The target is the PhiH1 repressor-like protein.

Target sequence: MSTTAARETKMRRDADWMRQPTDDRILEVLREEGNMTPRAVSREGEYPRVDATRDYAGGRLRELCRYGLVERVDRGLYRLTDDGRAYLDEELDASELDPVSTDNS

Starting minibinder sequence: SKREALKEALSIARDIADGEAVNAIDALLDIAKKYLSNSPEGKKIIKLIKEYKKDTKNLDLEDQIIELLEKLLQ

The predicted pose of the binder on its target:
């Protein structure tokens, strides 16, 4: 059923670890508007961009970092990686990504 | 309680990581020392917080602290 084709809908190859539509929208904001904090991207920013709380957007940004689609460039500040651009451009299959973990065994 | 301390620590750590907290590292460390010191996981969290305090630009340490706190709350 995910193959119901609306021409305006991109056919990105997402993954079970992602949370849609929030993850796609965060990545698009980073591509179009530059580096963002969780507050700036969320409902709680001066110019809200993604319909999510700051806490939820922050969690999604951290998860996107663990899978390499986003990277932190400073405390609270995130940017889109080359893999993130490739994902948005349908050139990367997010289900094949391995997350970075803390190795706390 | 230990579970309530974990929730407070995670909230503080997330606020630090999001750039929303100023000078909150000592509060995080105090909670960890007071409530989490009697387990191997808690001792690891305390060690990571101490290292993070010495190098607050180390975002990987931030991530490690948050990830461990999240695991302990599951």
């Amino acid at each position: 059923m995910s193959t119901t084709a609306a021409r305006e809908t991109k056919m990105r190859r997402d993954a079970d670890w992602m949370r849609q539509p929030t993850d796609d929208r965060i990545l698009e904001v980073l591509r179009e508007e530059g580096n963002m904090t969780p507050r700036a991207v969320s409902r709680e920013g001066e110019y809200p961009r993604v319909d999510a709380t700051r806490d939820y957007a922050g969690g999604r940004l951290r998860e996107l970092c663990r899978y390499g689609l986003v990277e932190r460039v400073d405390r609270g500040l995130y940017r889109l990686t080359d893999d993130g651009r490739a994902y948005l451009d349908e050139e990367l299959d997010a289900s094949e990504l391995d997350p970075v973990s803390t190795d706390n065994s | 309680s230990k579970r309530e301390a974990l929730k407070e620590a995670l909230s503080i750590a997330r606020d630090i990581a999001d750039g929303e907290a100023v000078n909150a590292i000592d509060a995080l460390l105090d909670i960890a020392k007071k409530y989490l010191s009697n387990s191997p996981e808690g001792k690891k969290i305390i060690k990571l917080i101490k290292e993070y305090k010495k190098d607050t630009k180390n975002l990987d340490l931030e991530d490690q602290i948050i990830e461990l706190l999240e695991k302990l709350l599951q």

All structures and binding outcomes here are computed predictions, not measurements.

## Mutant 1

Problem: Q64, on the binder's helix 4, rests against target T102. What does Q64R do to the starting design?

Solution: The change is predicted to be neutral, so the start remains the running best. R64 keeps the T102 contact and adds a salt bridge to target D103, which may gain little over contact with water.

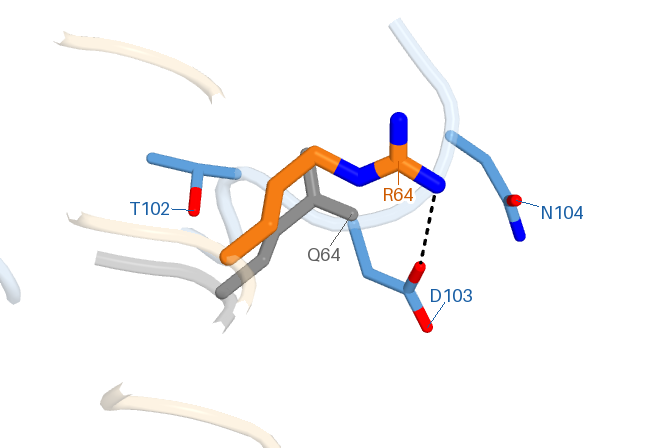
Q64R, with the old side chain gray, the new one orange, and target T102, D103 and N104 blue. Dashes in these pictures mark polar contacts in a single prediction; the text counts only contacts that most of the models share.

## Mutant 2

Problem: Binder loop residue G19 grazes target R75 and G76, while L59 on helix 4 lies against target R72 and D74. How does G19Q+L59Q fare?

Solution: This mutant is predicted to bind more weakly and is dropped. It cannot be placed reliably on the target. The loop may need glycine's flexibility, or position 59 a more hydrophobic side chain.

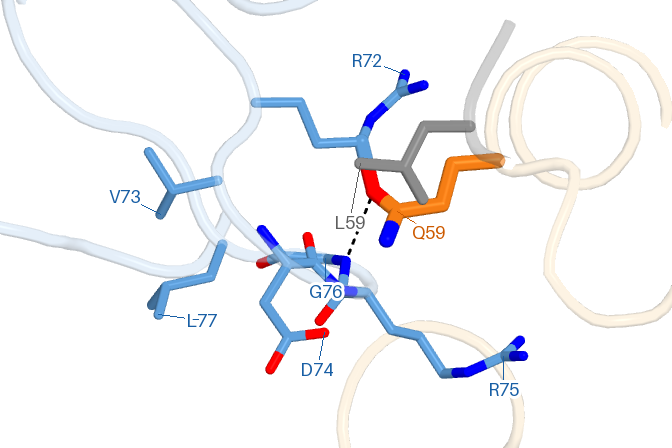
L59Q beside target residues R72 through L77.

## Mutant 3

Problem: I16, on binder helix 1, meets target R75 through packing and a backbone hydrogen bond. K44 on helix 3 brushes target D103 and N104. What follows from I16H+K44T?

Solution: The pair is predicted to be tolerated but is not kept. H16 still touches R75 without the hydrogen bond, and T44 has no lasting contact, suggesting that the lost interactions contribute little.

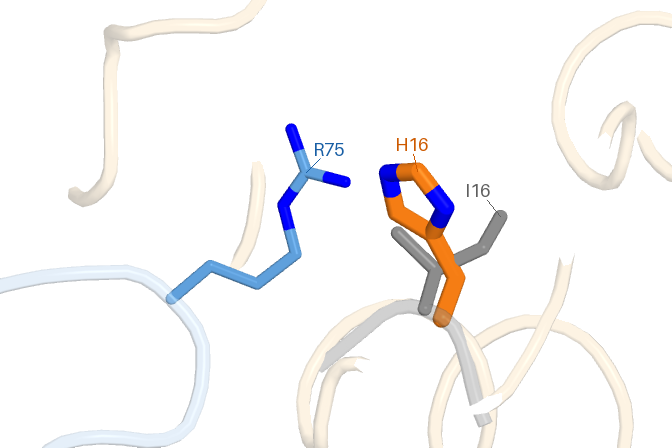
I16H beside target R75.

## Mutant 4

Problem: On binder helix 4, E67 forms a salt bridge with target R66 and both touches and hydrogen-bonds to target T102. K71 has no regular partner. What does E67S+K71N do?

Solution: The effect is predicted to be neutral, and the running best stands. Neither new residue engages the target, and binder Q64 loses touch with T102. The glutamate's contacts appear dispensable here.

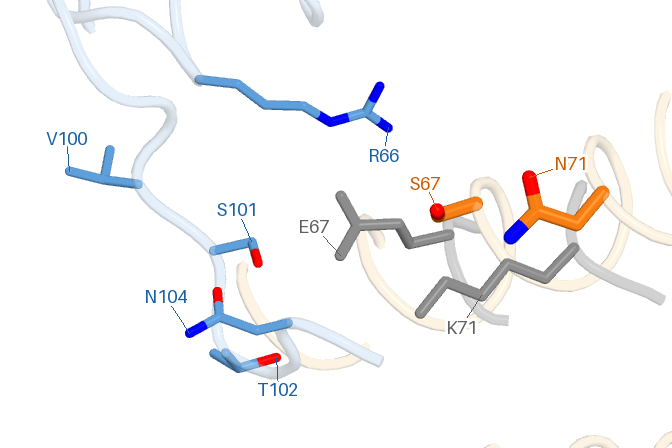
E67S+K71N with target R66, V100, S101, T102 and N104.

## Mutant 5

Problem: D15, on binder helix 1, pairs with target R54 but sits near the like charge of target D55. E70 on helix 4 pairs with target R66. How does D15G+E70F compare?

Solution: It is predicted to be damaging and is set aside. No dependable model of the complex emerges. Removing acids that face arginines is a plausible cause, and glycine may also loosen helix 1.

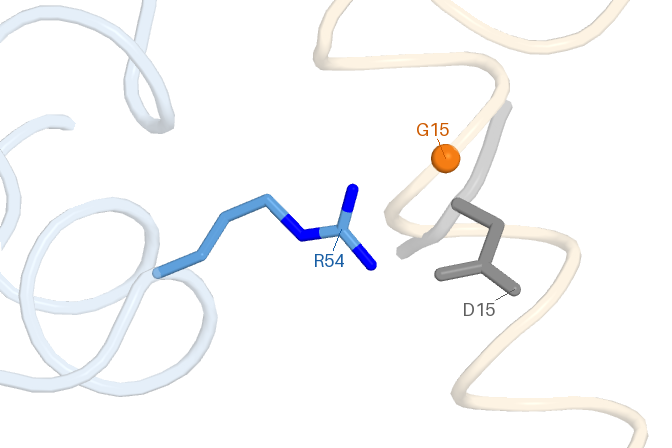
D15G beside target R54.

## Mutant 6

Problem: D60, on binder helix 4, makes no consistent contact with the target. What happens with D60L?

Solution: D60L is predicted to be beneficial and gives the new running best. L60 nestles against target T102. Leucine probably suits the threonine's methyl group, providing a nonpolar contact that the charged aspartate does not.

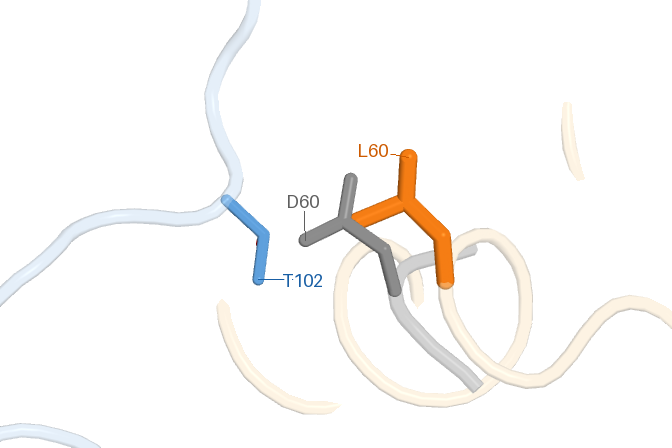
D60L beside target T102.

## Mutant 7

Problem: R14, on binder helix 1, leans on target R62 despite their shared positive charge. Binder E67 engages target R66 and T102. What is the effect of R14D+E67T?

Solution: The combination is predicted to be deleterious and is not kept. Its placement is too uncertain for contacts to explain why. Since serine is tolerated at 67 in mutant 4, suspicion falls on R14D, although the branched threonine could also strain helix 4.

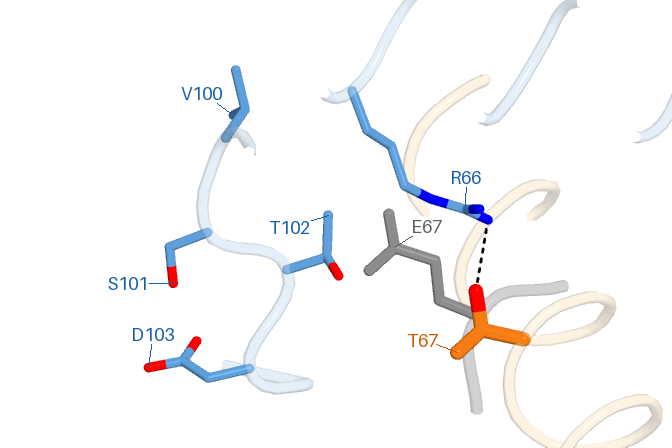
E67T with target R66 and V100 through D103.

## Mutant 8

Problem: On binder helix 4, L59 touches target R72, D74 and R75, with a backbone hydrogen bond to R72. Binder D63 forms a salt bridge with R72. How does L59Y+D63W fare?

Solution: This mutant is predicted to bind more tightly, and both changes join the running best. Y59 lies against R72, while W63 covers target R62, C65 and R66. Binder R14 gains a salt bridge to target D55 and binder L60 reaches target V100, though binder A17 loses its hydrogen bond to R72. Broader packing may be responsible, but neither ring can be credited alone.

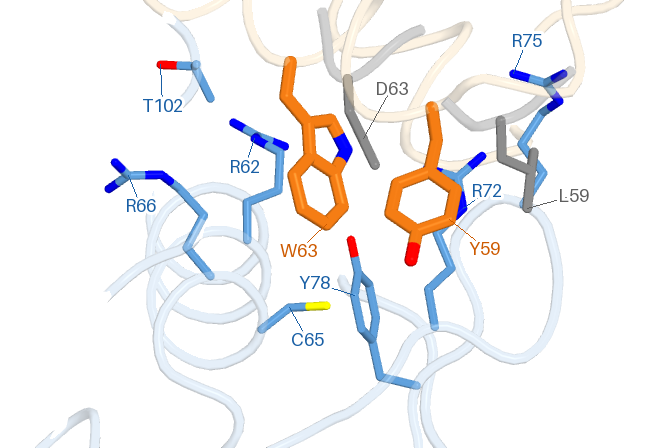
L59Y+D63W with target residues including R62, C65, R66, R72 and R75.

## Mutant 9

Problem: The binder's own D55, in a loop, has no stable target contact, and its W63 covers target R62, C65 and R66. What does D55N+W63E do?

Solution: The pair is predicted to be damaging, leaving the running best unchanged. N55 stays unengaged, and E63 pairs with R66. Despite new hydrogen bonds elsewhere, binder L60 parts from target V100, binder I66 from target R62, and binder R14 from target D55. Losing these along with the ring's packing may outweigh the gains.

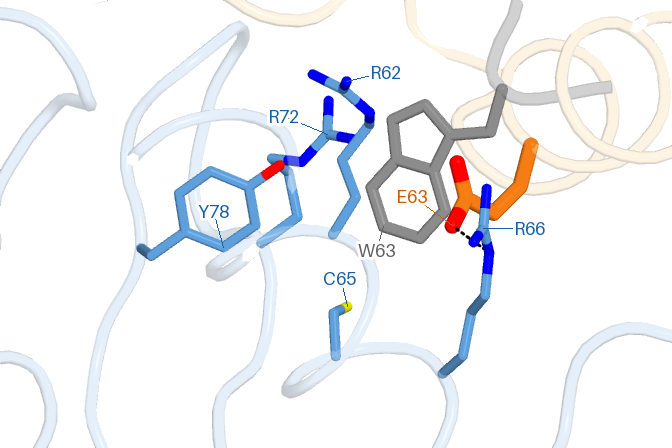
W63E with target R62, C65, R66, R72 and Y78.

## Mutant 10

Problem: Binder Q64 touches and hydrogen-bonds to target T102 and N104. Binder E67 engages target R66 and T102, close to the like charge of target E63. What comes of Q64M+E67Q?

Solution: It is predicted to be strongly deleterious and is dropped. Neither new residue holds on to the target, and binder W63 trades its contact with target C65 for a hydrogen bond to target E63. Releasing T102 may contribute, but mutant 4 tolerates similar losses, so the contacts do not fully explain the result.

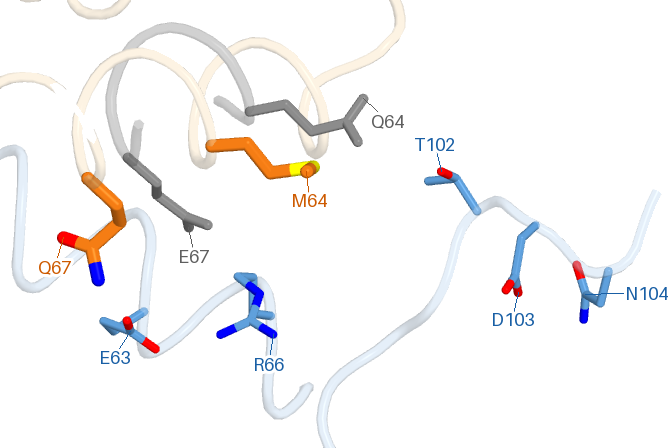
Q64M+E67Q with target E63, R66, T102, D103 and N104.

## Mutant 11

Problem: Y52, on binder helix 3, hydrogen-bonds to target R75, and binder Q64 meets target T102 and N104. How does Y52K+Q64R compare?

Solution: These changes are predicted to be tolerated but are not carried forward. K52 finds no steady partner, R64 forms a salt bridge with target D103, and binder E62 loses its bridge to target R72. The gain may offset the losses, or all may be minor.

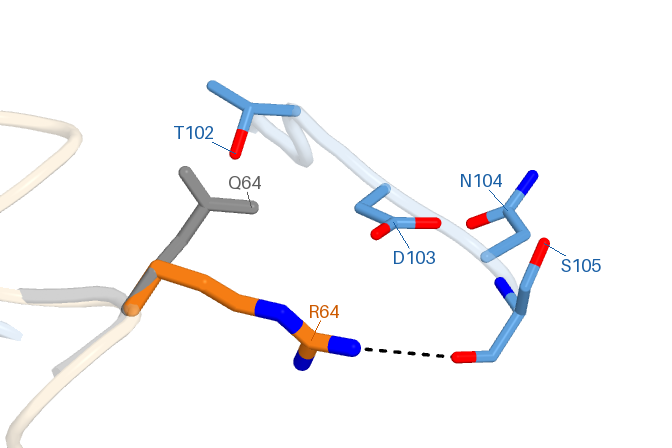
Q64R beside target T102 through S105.

## Mutant 12

Problem: L48, on binder helix 3, only skims target N104, while binder W63 lies across target R62, C65 and R66. What happens with L48I+W63D?

Solution: The mutant is predicted to be advantageous and becomes the running best. I48 remains peripheral, while the restored D63 bridges target R66 and R72. Binder Y59 now touches target D74 and R75 and hydrogen-bonds to the R75 backbone, though binder E62 lets go of R72. Aspartate may fit between the arginines better than the longer glutamate of mutant 9, but neither is tested alone.

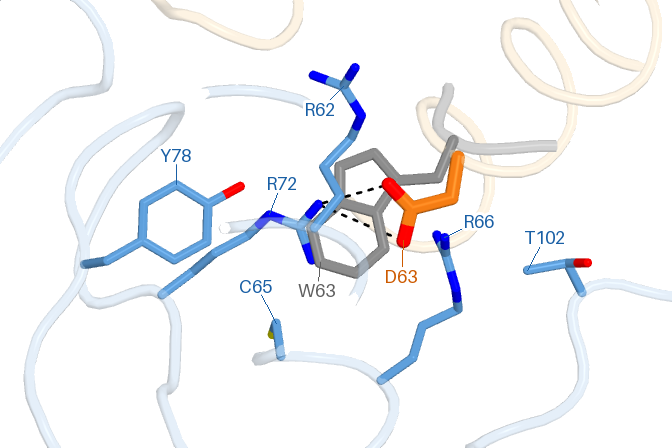
W63D with target residues including R62, C65, R66 and R72.

## Mutant 13

Problem: Binder L60 sits against target T102. What does L60F do?

Solution: With phenylalanine the design is predicted to bind more weakly, so leucine stays. F60 touches target S101 as well as T102, but D18 on binder helix 1 loses its salt bridge to target R54. The bulkier ring may shift the binder enough to disturb that pairing.

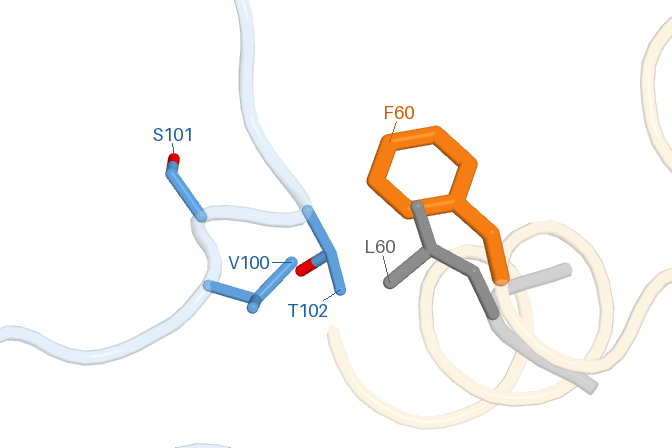
L60F beside target V100, S101 and T102.

## Mutant 14

Problem: Binder loop residue E20 forms salt bridges with target R39 and R54 and lies along R54. How does E20Q fare?

Solution: The change is predicted to be severely damaging and is rejected. Q20 only hydrogen-bonds to R54. Glutamine has nearly the shape of glutamate, so the negative charge is very likely what these arginines need.

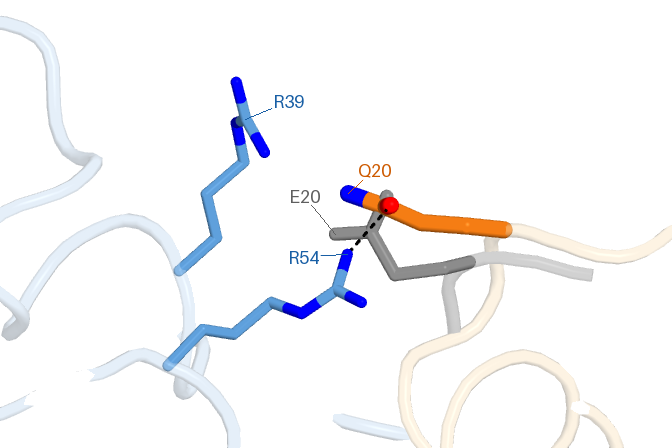
E20Q with target R39 and R54.

## Mutant 15

Problem: Binder I48 lightly brushes target N104. Binder E67 pairs with target R66 and both touches and hydrogen-bonds to target T102. What is the effect of I48L+E67D?

Solution: Together they are predicted to be beneficial, and both enter the running best. The restored L48 still hardly reaches N104, and D67 keeps the T102 contacts but gives up R66. The contacts offer no clear explanation. The shorter acid may leave R66 freer for binder D63, or leucine may suit helix 3 better.

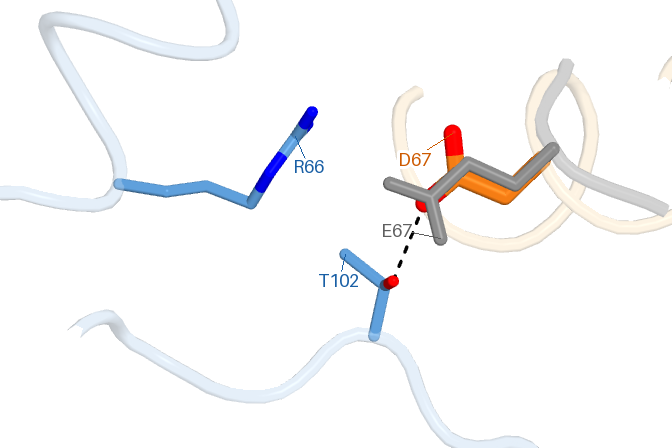
E67D with target R66 and T102.

## Mutant 16

Problem: Binder K44 hydrogen-bonds to the backbone of target N104, and I66 on binder helix 4 rests against target R62. What follows from K44F+I66E?

Solution: This mutant is predicted to bind far more weakly and is discarded. It yields no trustworthy bound structure. Phenylalanine cannot make lysine's hydrogen bond, and a charge at 66 may disrupt hydrophobic packing, so either change could be responsible.

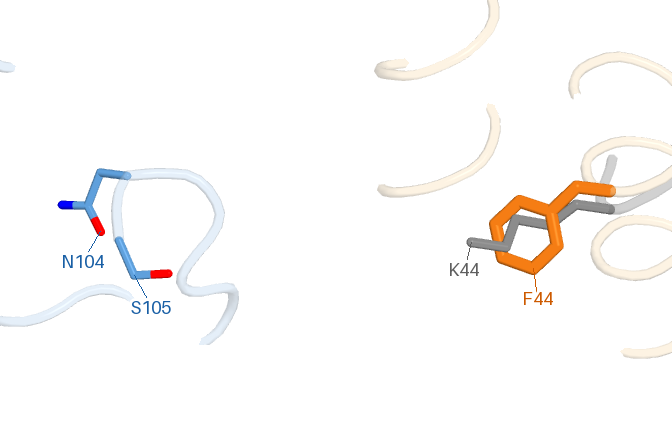
K44F beside target N104 and S105.

## What the target wants

The overall best is mutant 15, which differs from the start by L59Y+D60L+E67D. It is predicted to bind far more tightly than the start, with a confidently modelled interface.

Final sequence: SKREALKEALSIARDIADGEAVNAIDALLDIAKKYLSNSPEGKKIIKLIKEYKKDTKNYLLEDQIIDLLEKLLQ

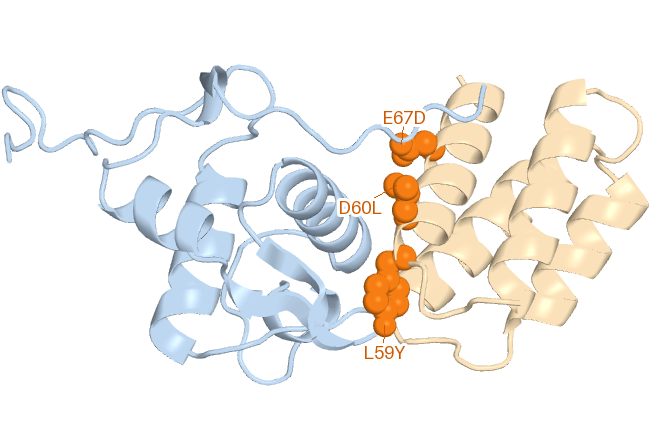
The final complex, with the target pale blue, the binder pale orange, and side chains that differ from the start as orange spheres.

The predictions favor a binder that meets this arginine-rich surface with well-placed acids. The clearest case is binder E20, facing target R39 and R54. In the final model, binder D15 also pairs with target R54, D18 with R54 and R62, E62 with R75, and D63 with R66 and R72.

Beside target V100 and T102, they favor a medium-sized hydrophobic side chain at binder position 60, where leucine outranks both aspartate and phenylalanine. Tyrosine at 59, against target R72, D74 and R75, and aspartate at 63 and 67 are also favored, though only as parts of paired changes. Binder positions 16, 52 and 71 appear more forgiving, and 64 accepts arginine.

The predictions argue against neutralizing binder E20 or placing a bulky ring at 60. Paired changes also suggest caution in replacing binder R14, D15, G19 or I66, and weigh heavily against Q64M+E67Q. An added salt bridge or a larger side chain is not enough to improve predicted binding, especially if it costs contacts elsewhere.